Side-chain replacements in a nanobody designed against a HicA family toxin

The surface covered by the binder ran from a group of β-strands onto a neighboring helix of the target, a Bacteroidota HicA family toxin from a type II toxin-antitoxin system. All structures were computed, and each change in binding reflects how a structure prediction rated the variant's interface, with nothing measured.

Target sequence: MFKSRKITTFVVSNKNNMNRYKVKEVIKLLEEDGWVLMTTKGDHRQFKHPTKKGKVTVRGKPSETLDQFLLNSIWKQAGWR

Starting nanobody: QVQLQESGGGTVQPGGSLKLSCSAAPELIPGLRLMGWFRQAPGQEREFVAGIEWDDGSAYYADSVKGRFTISRDNAMNAVYLQMNSVKAEDTAVYYCAALVFYDDGDFQTEDRYWGQGTQVTVSS

Here is the predicted structure of the unmutated complex.
Amino acid sequence: MFKSRKITTFVVSNKNNMNRYKVKEVIKLLEEDGWVLMTTKGDHRQFKHPTKKGKVTVRGKPSETLDQFLLNSIWKQAGWR
Amino acid sequence: QVQLQESGGGTVQPGGSLKLSCSAAPELIPGLRLMGWFRQAPGQEREFVAGIEWDDGSAYYADSVKGRFTISRDNAMNAVYLQMNSVKAEDTAVYYCAALVFYDDGDFQTEDRYWGQGTQVTVSS
């Protein structure tokens, strides 16, 4: 199964389609790519990766839809673009 | 206190051009990650128009404006611009400046979004 690579490729190929992701769906994508939730304060979640530098912050309620502005930020933090 | 200040809205004929500006308060700059523009027409959801990464100037556009709108930044003026060319009736909306700012205390990084007050753009004959 090419889950991690397939998910990353799918996300990049669909950025121009203005894909709508919920917070919970982005969290699942991060976890599938190996990011681990380290800390939660309020509605902010901070992820780290065992082999990648940096951190990823995801804010919002799990059912909330993220706009392209926030998705682009998360993608850059995660190294998916 | 105003964190983002837009200007440049107004009425323009179809096919015309208009330039929007947005300046960011100095206190946002240390953590500023992204700036950009959203728009909202009456009865519609607010939609993304264009964004620019503050550190390297990489720009992103909604499909509906690609080739017609250009986003740019001026780091010296703490400002972002939206050059709107070949405007259409469907570009009529209130345009909102937006910024994404990260605050990091060394242990935990938070992320806040800021909005301007909005500036009306009306495309009419």
């Amino acid at each position: 199964m090419f889950k991690s690579r397939k998910i990353t490729t799918f996300v990049v190929s669909n950025k121009n389609n203005m894909n709508r992701y919920k917070v919970k769906e982005v969290i699942k994508l991060l976890e599938e790519d190996g990011w681990v939730l380290m800390t939660t304060k309020g509605d902010h979640r901070q992820f780290k990766h065992p082999t990648k530098k940096g951190k990823v912050t995801v804010r919002g309620k799990p059912s909330e839809t993220l706009d392209q502005f926030l998705l682009n930020s998360i993608w850059k933090q995660a190294g998916w673009r | 206190q105003v964190q983002l200040q837009e200007s440049g809205g107004g009425t323009v004929q179809p096919g015309g051009s208009l330039k929007l500006s947005c300046s960011a308060a100095p206190e946002l700059i240390p953590g500023l990650r992204l700036m950009g523009w959203f728009r909202q027409a009456p009865g519609q959801e607010r939609e993304f128009v264009a964004g620019i990464e503050w550190d390297d100037g990489s720009a992103y556009y909604a499909d509906s404006v690609k080739g017609r709108f250009t986003i740019s930044r001026d780091n010296a003026m703490n400002a972002v611009y939206l050059q709107m060319n070949s405007v259409k009736a469907e570009d009529t909306a209130v345009y909102y400046c937006a910024a994404l700012v990260f605050y990091d205390d060394g242990d935990f990084q938070t992320e806040d979004r800021y909005w301007g007050q909005g500036t009306q753009v009306t495309v009419s004959s």

Residues were numbered sequentially along each chain, without an antibody numbering scheme. In the starting model, the binder's CDR3 lay along the target's strands, its framework residues Phe38 and Phe48 met target Phe69 on the helix, and acidic CDR2 residues paired with target Lys76. Every replacement was made in the binder, and each trial was compared with the parent, the best design up to that point.

The first trial replaced Met35 with Ile in CDR1 and Leu100 with Val in CDR3, and the variant ranked lower. Position 35 only grazed target Phe69 before and after. Leu100 had rested against target Phe69 and Leu70, whereas the shorter Val reached only Phe69, which may have left this hydrophobic patch less well covered. Binder Tyr60 also lost contact with target Arg81.

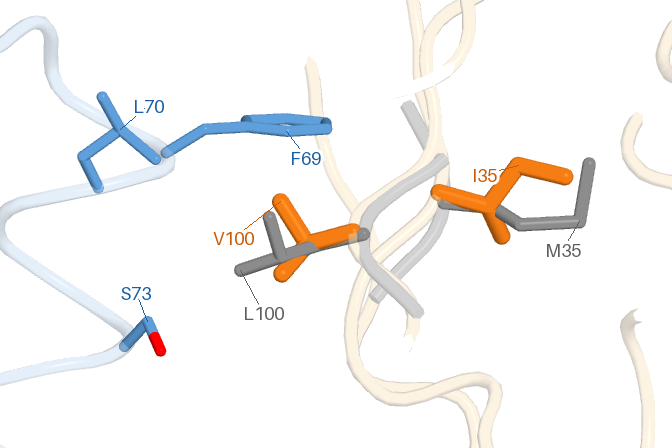
Leu100 to Val and Met35 to Ile near target Phe69, Leu70 and Ser73, with old side chains gray, new ones orange and target residues blue. Only one of the repeated predictions is pictured each time, with dashes for its possible hydrogen bonds; the text counts only contacts that most of the models share.

Gly51 to Leu in CDR2, with Phe108 to Lys in CDR3, was predicted to bind far worse. The variant could not be placed reliably on the target. In the parent, Gly51 lay at the edge of target Phe69, and Phe108 lay across target Thr39, Lys41, His44 and Gln46. Crowding by Leu, or a positive charge beside target Lys41, could have been responsible.

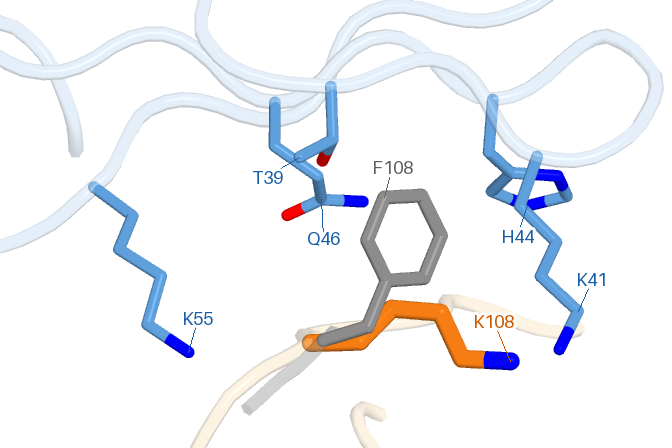
Phe108 to Lys, with target Thr39, Lys41, His44, Gln46 and Lys55.

The CDR3 replacements Phe108 to Asn and Gln109 to Asp ranked much lower. Asn kept only target Gln46 from the surface the ring had covered. Gln109 had hydrogen-bonded to target Thr57 and Gln77; Asp lost those bonds and formed a salt bridge with target Lys55, while binder Asp104 lost its own. The charge pair had thus merely moved, probably offering little compensation.

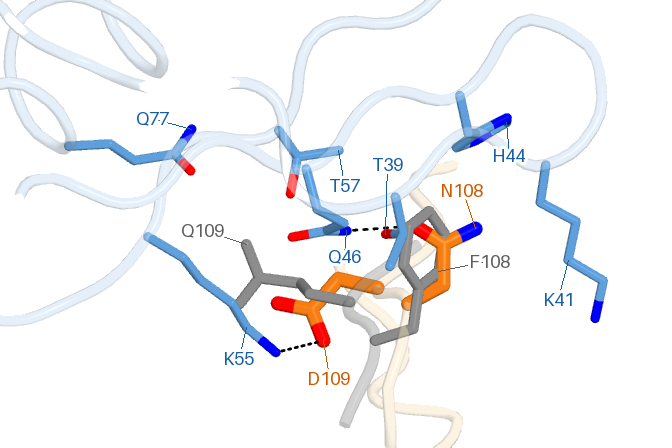
Gln109 to Asp and Phe108 to Asn, with target Thr39, Lys41, His44, Gln46, Lys55, Thr57 and Gln77.

With Gln109 to Tyr and Glu111 to Thr, both in CDR3, the design was expected to be a weaker binder. Tyr stayed against target Lys55 but gave up the hydrogen bonds to target Thr57 and Gln77. Thr111 kept the backbone bonds to target His44 and Arg59, adding a further bond to His44 and contact with Thr57. These gains apparently did not offset the loss of glutamine's amide, which both donates and accepts hydrogen bonds.

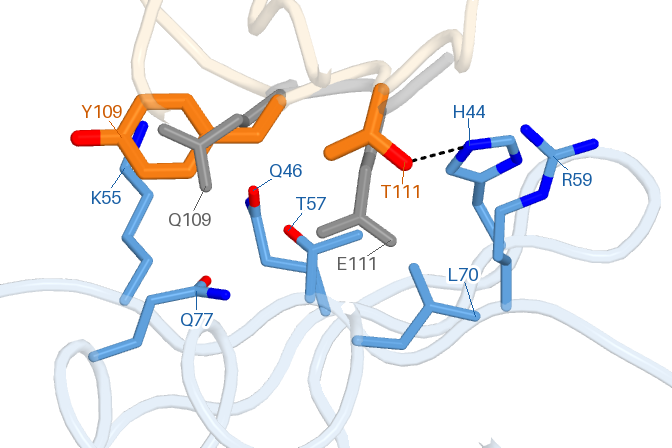
Gln109 to Tyr and Glu111 to Thr, with target His44, Gln46, Lys55, Thr57, Arg59, Leu70 and Gln77.

Ala98 to Val and Arg113 to Asn, at opposite ends of CDR3, were computed to be strongly unfavorable. Val touched target Phe69 as Ala had. Arg113 had paired its charge with target Asp67 while lying against target Phe69 and Leu70, but the short, neutral Asn only brushed target Arg59 and Leu70. Losing both roles of the arginine was the likelier cause.

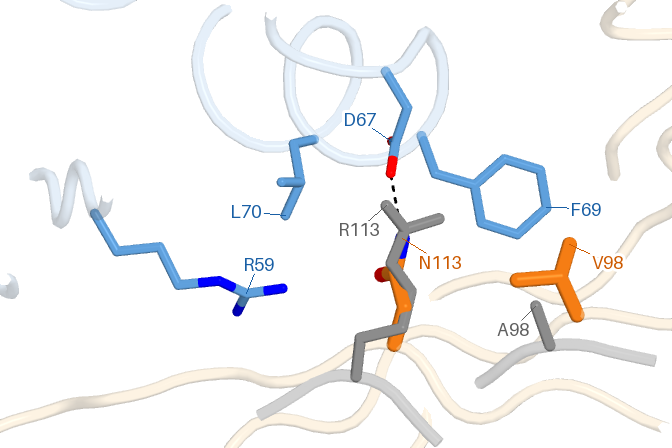
Arg113 to Asn and Ala98 to Val, with target Arg59, Asp67, Phe69 and Leu70.

A variant carrying Leu100 to Ile and Gly106 to Tyr in CDR3 ranked lower. Like Val, the β-branched Ile touched target Phe69 but missed Leu70, suggesting that shape mattered as well as size. Tyr106 found no lasting partner, where Gly had skimmed target Lys55. Binder Gln109 also lost its backbone bond to target Thr57, and binder Tyr60 left target Arg81.

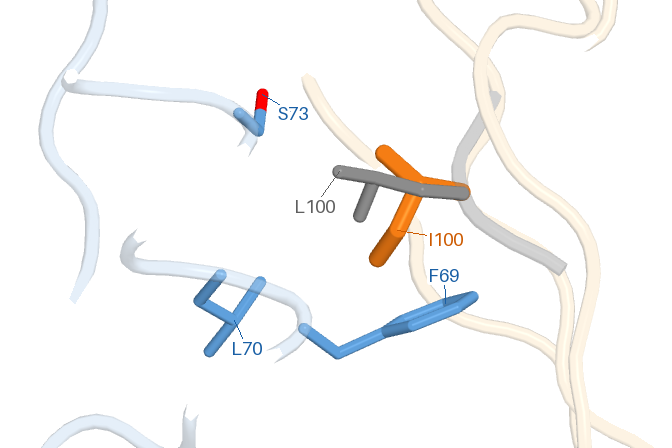
Leu100 to Ile, with target Phe69, Leu70 and Ser73.

Leu100 to Met together with Phe108 to Tyr was predicted to bind worse. Met preserved contact with both target Phe69 and Leu70. Tyr108 still covered target Thr39, Lys41 and Gln46, but it and binder Thr110 lost target His44, perhaps because the added hydroxyl shifted the loop. In CDR2, Glu53 and Tyr60 gained hydrogen bonds to target Asn72 as Tyr60 left target Arg81.

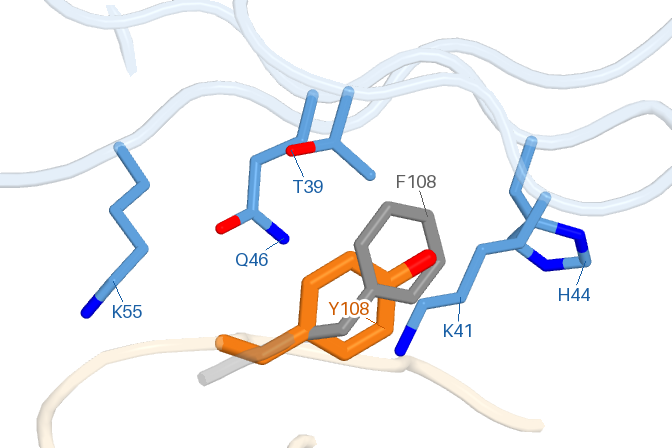
Phe108 to Tyr, with target Thr39, Lys41, His44, Gln46 and Lys55.

Replacing Glu53 with Lys in CDR2 and Asp112 with Trp in CDR3 gave a far lower ranking. No dependable complex emerged. Glu53 had formed salt bridges with target Lys76 and Arg81, and Asp112 with target Arg59. Lys would bring like charges together and Trp would exchange a charge pair for bulk, so either could plausibly have disrupted the fit.

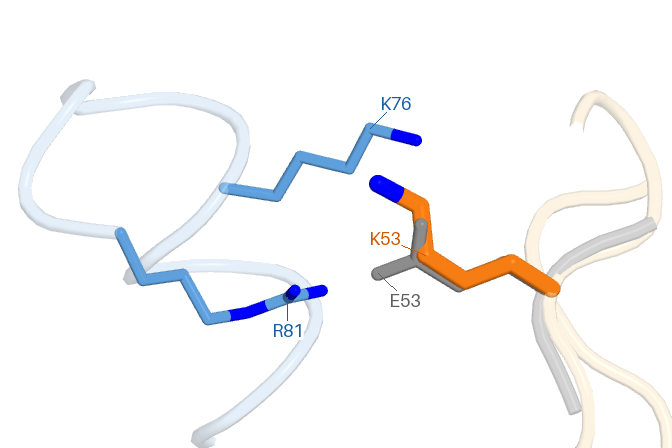
Glu53 to Lys, with the variant laid onto the parent's pose beside target Lys76 and Arg81.

Replacing Glu53 with Tyr and Asp112 with Glu gave a higher ranking. Tyr53 gave up the salt bridges but lay against target Asn72, Lys76 and Arg81, hydrogen-bonding to Arg81 and to both the backbone and side chain of Asn72. Glu112 kept the salt bridge to target Arg59, while binder Tyr60 lost target Arg81. A ring with a polar tip seemed to suit these long side chains, although its effect was not isolated. This variant became the parent.

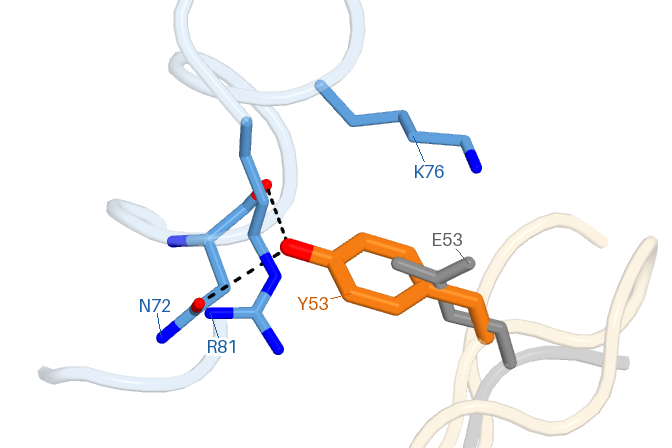
Glu53 to Tyr, with target Asn72, Lys76 and Arg81.

The CDR3 pair Ala99 to Tyr and Gln109 to Tyr was expected to yield a much weaker binder. Its position on the target was uncertain. Ala99 had been marginal to target Phe69, and Gln109 had bonded to target Gln46 and Thr57. Since Tyr109 had earlier allowed a defined complex, the large ring at 99 may have added a problem of fit.

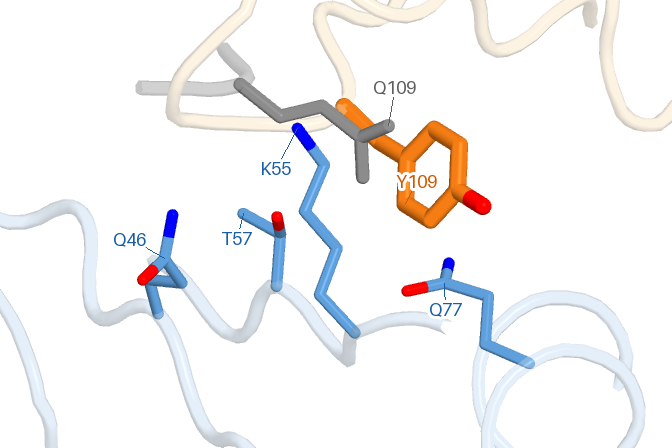
Gln109 to Tyr, with target Gln46, Lys55, Thr57 and Gln77.

Leu34 to Phe in CDR1, combined with Ala59 to Tyr in CDR2, ranked far lower. Phe kept target Phe69 and Ser73 and extended to Lys76, while Tyr59 just reached target Arg81 from a position that had made no lasting contact. Binder Tyr53 lost a hydrogen bond to target Asn72, possibly through crowding, but the contacts hardly explained so large a drop.

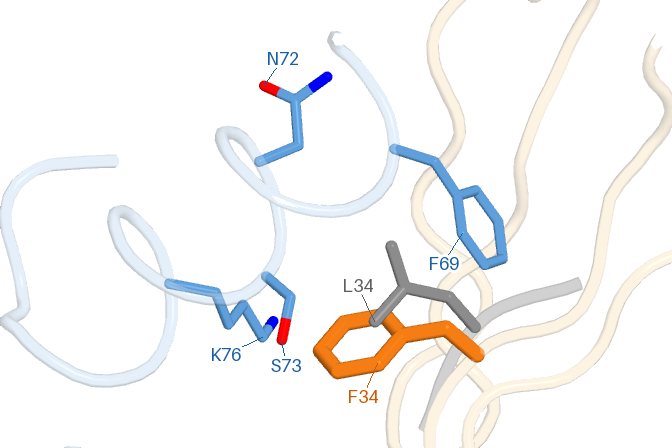
Leu34 to Phe, with target Phe69, Asn72, Ser73 and Lys76.

Phe102 to Tyr and Arg113 to Met, both in CDR3, were predicted to bind much worse. The prediction did not settle on a binding mode. Phe102 had rested on target Gln77, where Tyr would add a hydroxyl. Met could mimic the aliphatic stretch of arginine but could not pair with target Asp67, a plausible source of the loss.

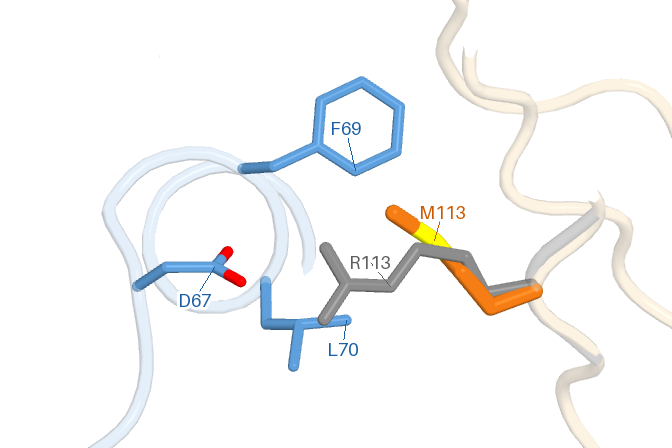
Arg113 to Met, with the variant laid onto the parent's pose beside target Asp67, Phe69 and Leu70.

The combination of Leu100 to Ala and Phe102 to Trp was computed to be highly unfavorable. Ala retained target Phe69 but lost Leu70, and the larger Trp gained no partner beyond target Gln77. Binder Glu111 acquired a hydrogen bond to target Ser73 and lay less closely against target Arg59. A gap left by Ala may have let the loop shift.

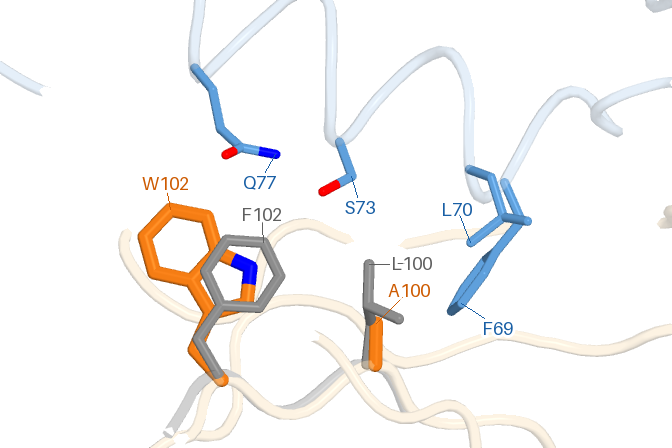
Leu100 to Ala and Phe102 to Trp, with target Phe69, Leu70, Ser73 and Gln77.

When Phe102 to Leu accompanied Arg113 to Met, the variant ranked far lower. Again no trustworthy arrangement was found. The replacements removed the ring that had met target Gln77 and the charge that had met target Asp67. Met113 was common to both unplaced variants altered at 102, which cast suspicion on it without separating the effects.

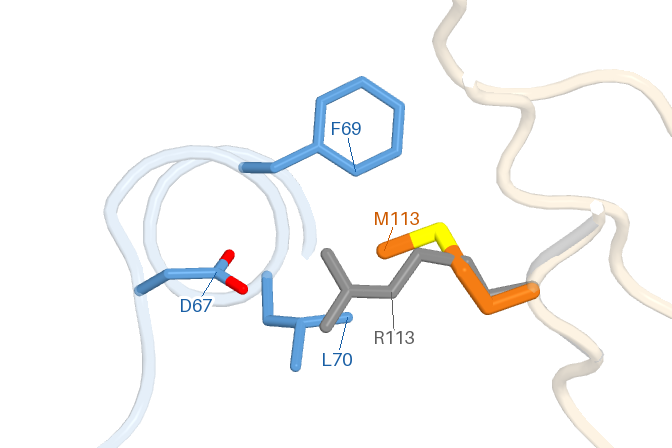
Arg113 to Met, with the variant superposed on the parent's pose near target Asp67, Phe69 and Leu70.

Ala98 to Gly with Phe108 to Leu was expected to make a far weaker binder. Gly had little contact with target Phe69, and binder Phe48 and Arg113 also lost that ring. Leu108 held target Lys41 and Gln46 but missed Thr39 and His44. Smaller side chains had apparently thinned the packing on both helix and strands.

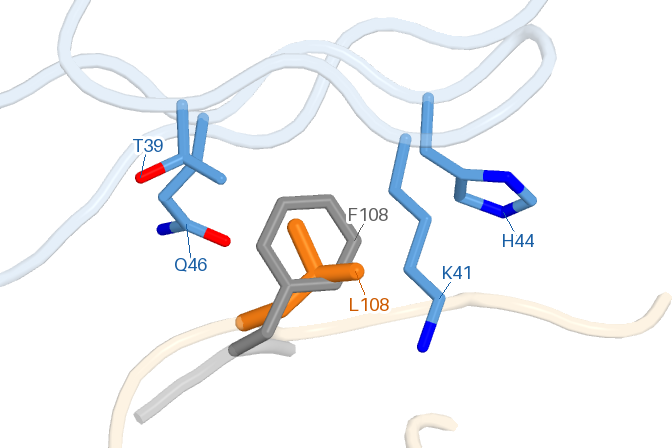
Phe108 to Leu, with target Thr39, Lys41, His44 and Gln46.

For Tyr60 to Arg in CDR2 and Phe102 to Leu, much worse binding was predicted. Tyr60 had lain against target Asn72, whereas Arg brought a positive charge close to target Arg81. Leu102 scarcely reached target Gln77, and binder Tyr53 lost a hydrogen bond to target Asn72. Repulsion and reduced packing probably both contributed.

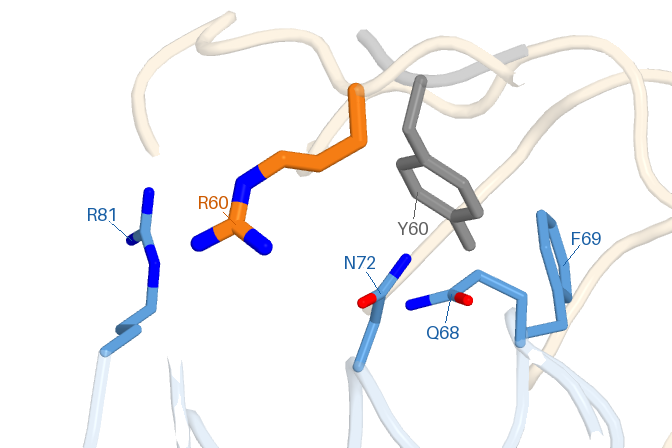
Tyr60 to Arg, with target Gln68, Phe69, Asn72 and Arg81.

Leu34 to Asp in CDR1 with Ala99 to Val in CDR3 was predicted to bind better. Asp touched target Phe69 and Ser73 as Leu had, and Val remained at the fringe of Phe69. Binder Tyr60 gained contact with that ring, but the contacts otherwise offered little explanation. Both replacements were carried into the new parent.

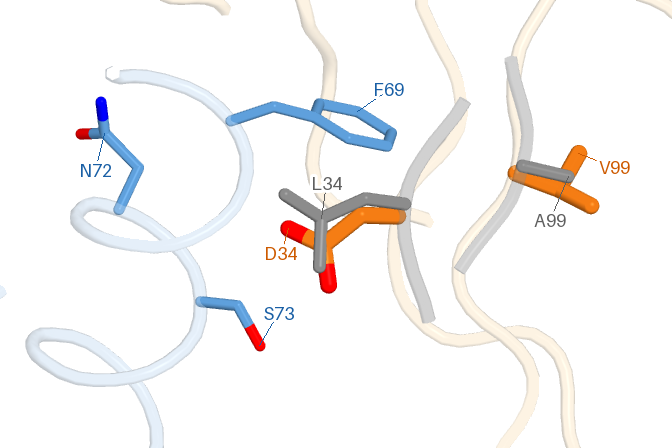
Leu34 to Asp and Ala99 to Val, with target Phe69, Asn72 and Ser73.

The neighboring CDR3 replacements Thr110 to Ser and Glu111 to Tyr were computed to be favorable. Ser stayed against target His44. Tyr111 preserved the backbone bonds to target His44 and Arg59 and extended side-chain contact from Arg59 to target Thr57 and Leu70, while binder Asp107 lost a backbone bond to target Gln46. The ring probably helped by filling the space between strand and helix. This design became the parent.

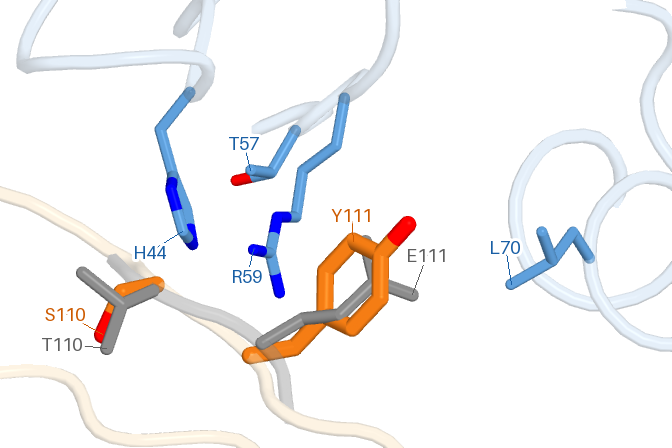
Glu111 to Tyr and Thr110 to Ser, with target His44, Thr57, Arg59 and Leu70.

Gly36 to Leu in CDR1 and Arg113 to Tyr ranked far lower. The variant had no well-defined place on the target. Gly36 had sat just within reach of target Phe69, where Leu may not have fitted, and Tyr113 could not reproduce the salt bridge to target Asp67.

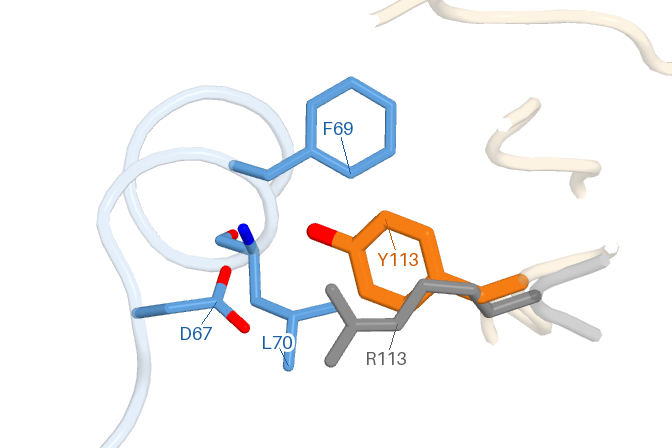
Arg113 to Tyr, with the variant laid onto the parent's pose beside target Asp67, Phe69 and Leu70.

The best design overall carried Leu34 to Asp, Glu53 to Tyr, Ala99 to Val, Thr110 to Ser, Glu111 to Tyr and Asp112 to Glu. It ranked far higher than the starting nanobody, and its interface was predicted with confidence. In this model, binder Asp34 also hydrogen-bonded to target Ser73.

Final nanobody: QVQLQESGGGTVQPGGSLKLSCSAAPELIPGLRDMGWFRQAPGQEREFVAGIYWDDGSAYYADSVKGRFTISRDNAMNAVYLQMNSVKAEDTAVYYCAVLVFYDDGDFQSYERYWGQGTQVTVSS

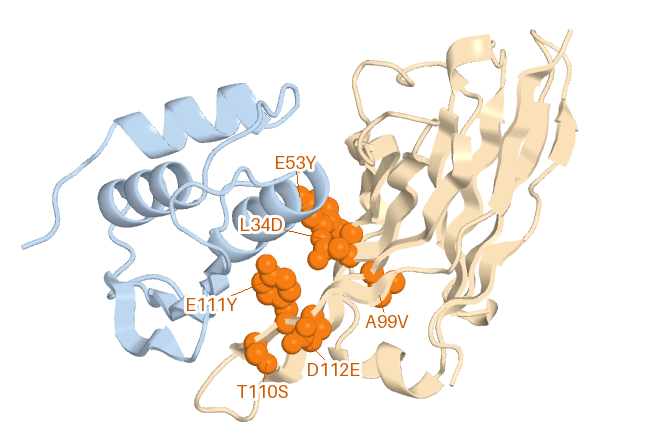
The whole final complex, with the target pale blue, the binder pale orange and side chains that differ from the start as orange spheres.

Because replacements came in pairs, preferences at single positions remained inferences. On the target's helix, the predictions favored enclosing Phe69 with binder Phe38, Phe48, Tyr60 and Ala98, with Leu100 and Arg113 also reaching target Leu70 and Phe102 meeting target Gln77. On the strands, they favored a broad nonpolar ring at binder 108, a glutamine amide at 109 and Tyr at 111, supported by backbone hydrogen bonds. Binder Tyr53 suited target Asn72, Lys76 and Arg81, and a small polar side chain was accommodated at binder 34.

The predictions also favored complementary charges, with binder Asp55 and Asp56 facing target Lys76, Asp104 facing Lys55, Glu112 facing Arg59 and Arg113 facing Asp67. They argued against removing Arg113, shrinking the side chains at binder 100, 102 or 108, adding positive charge near target Lys41, Lys76 or Arg81, and placing large side chains at binder 36, 51 or 99.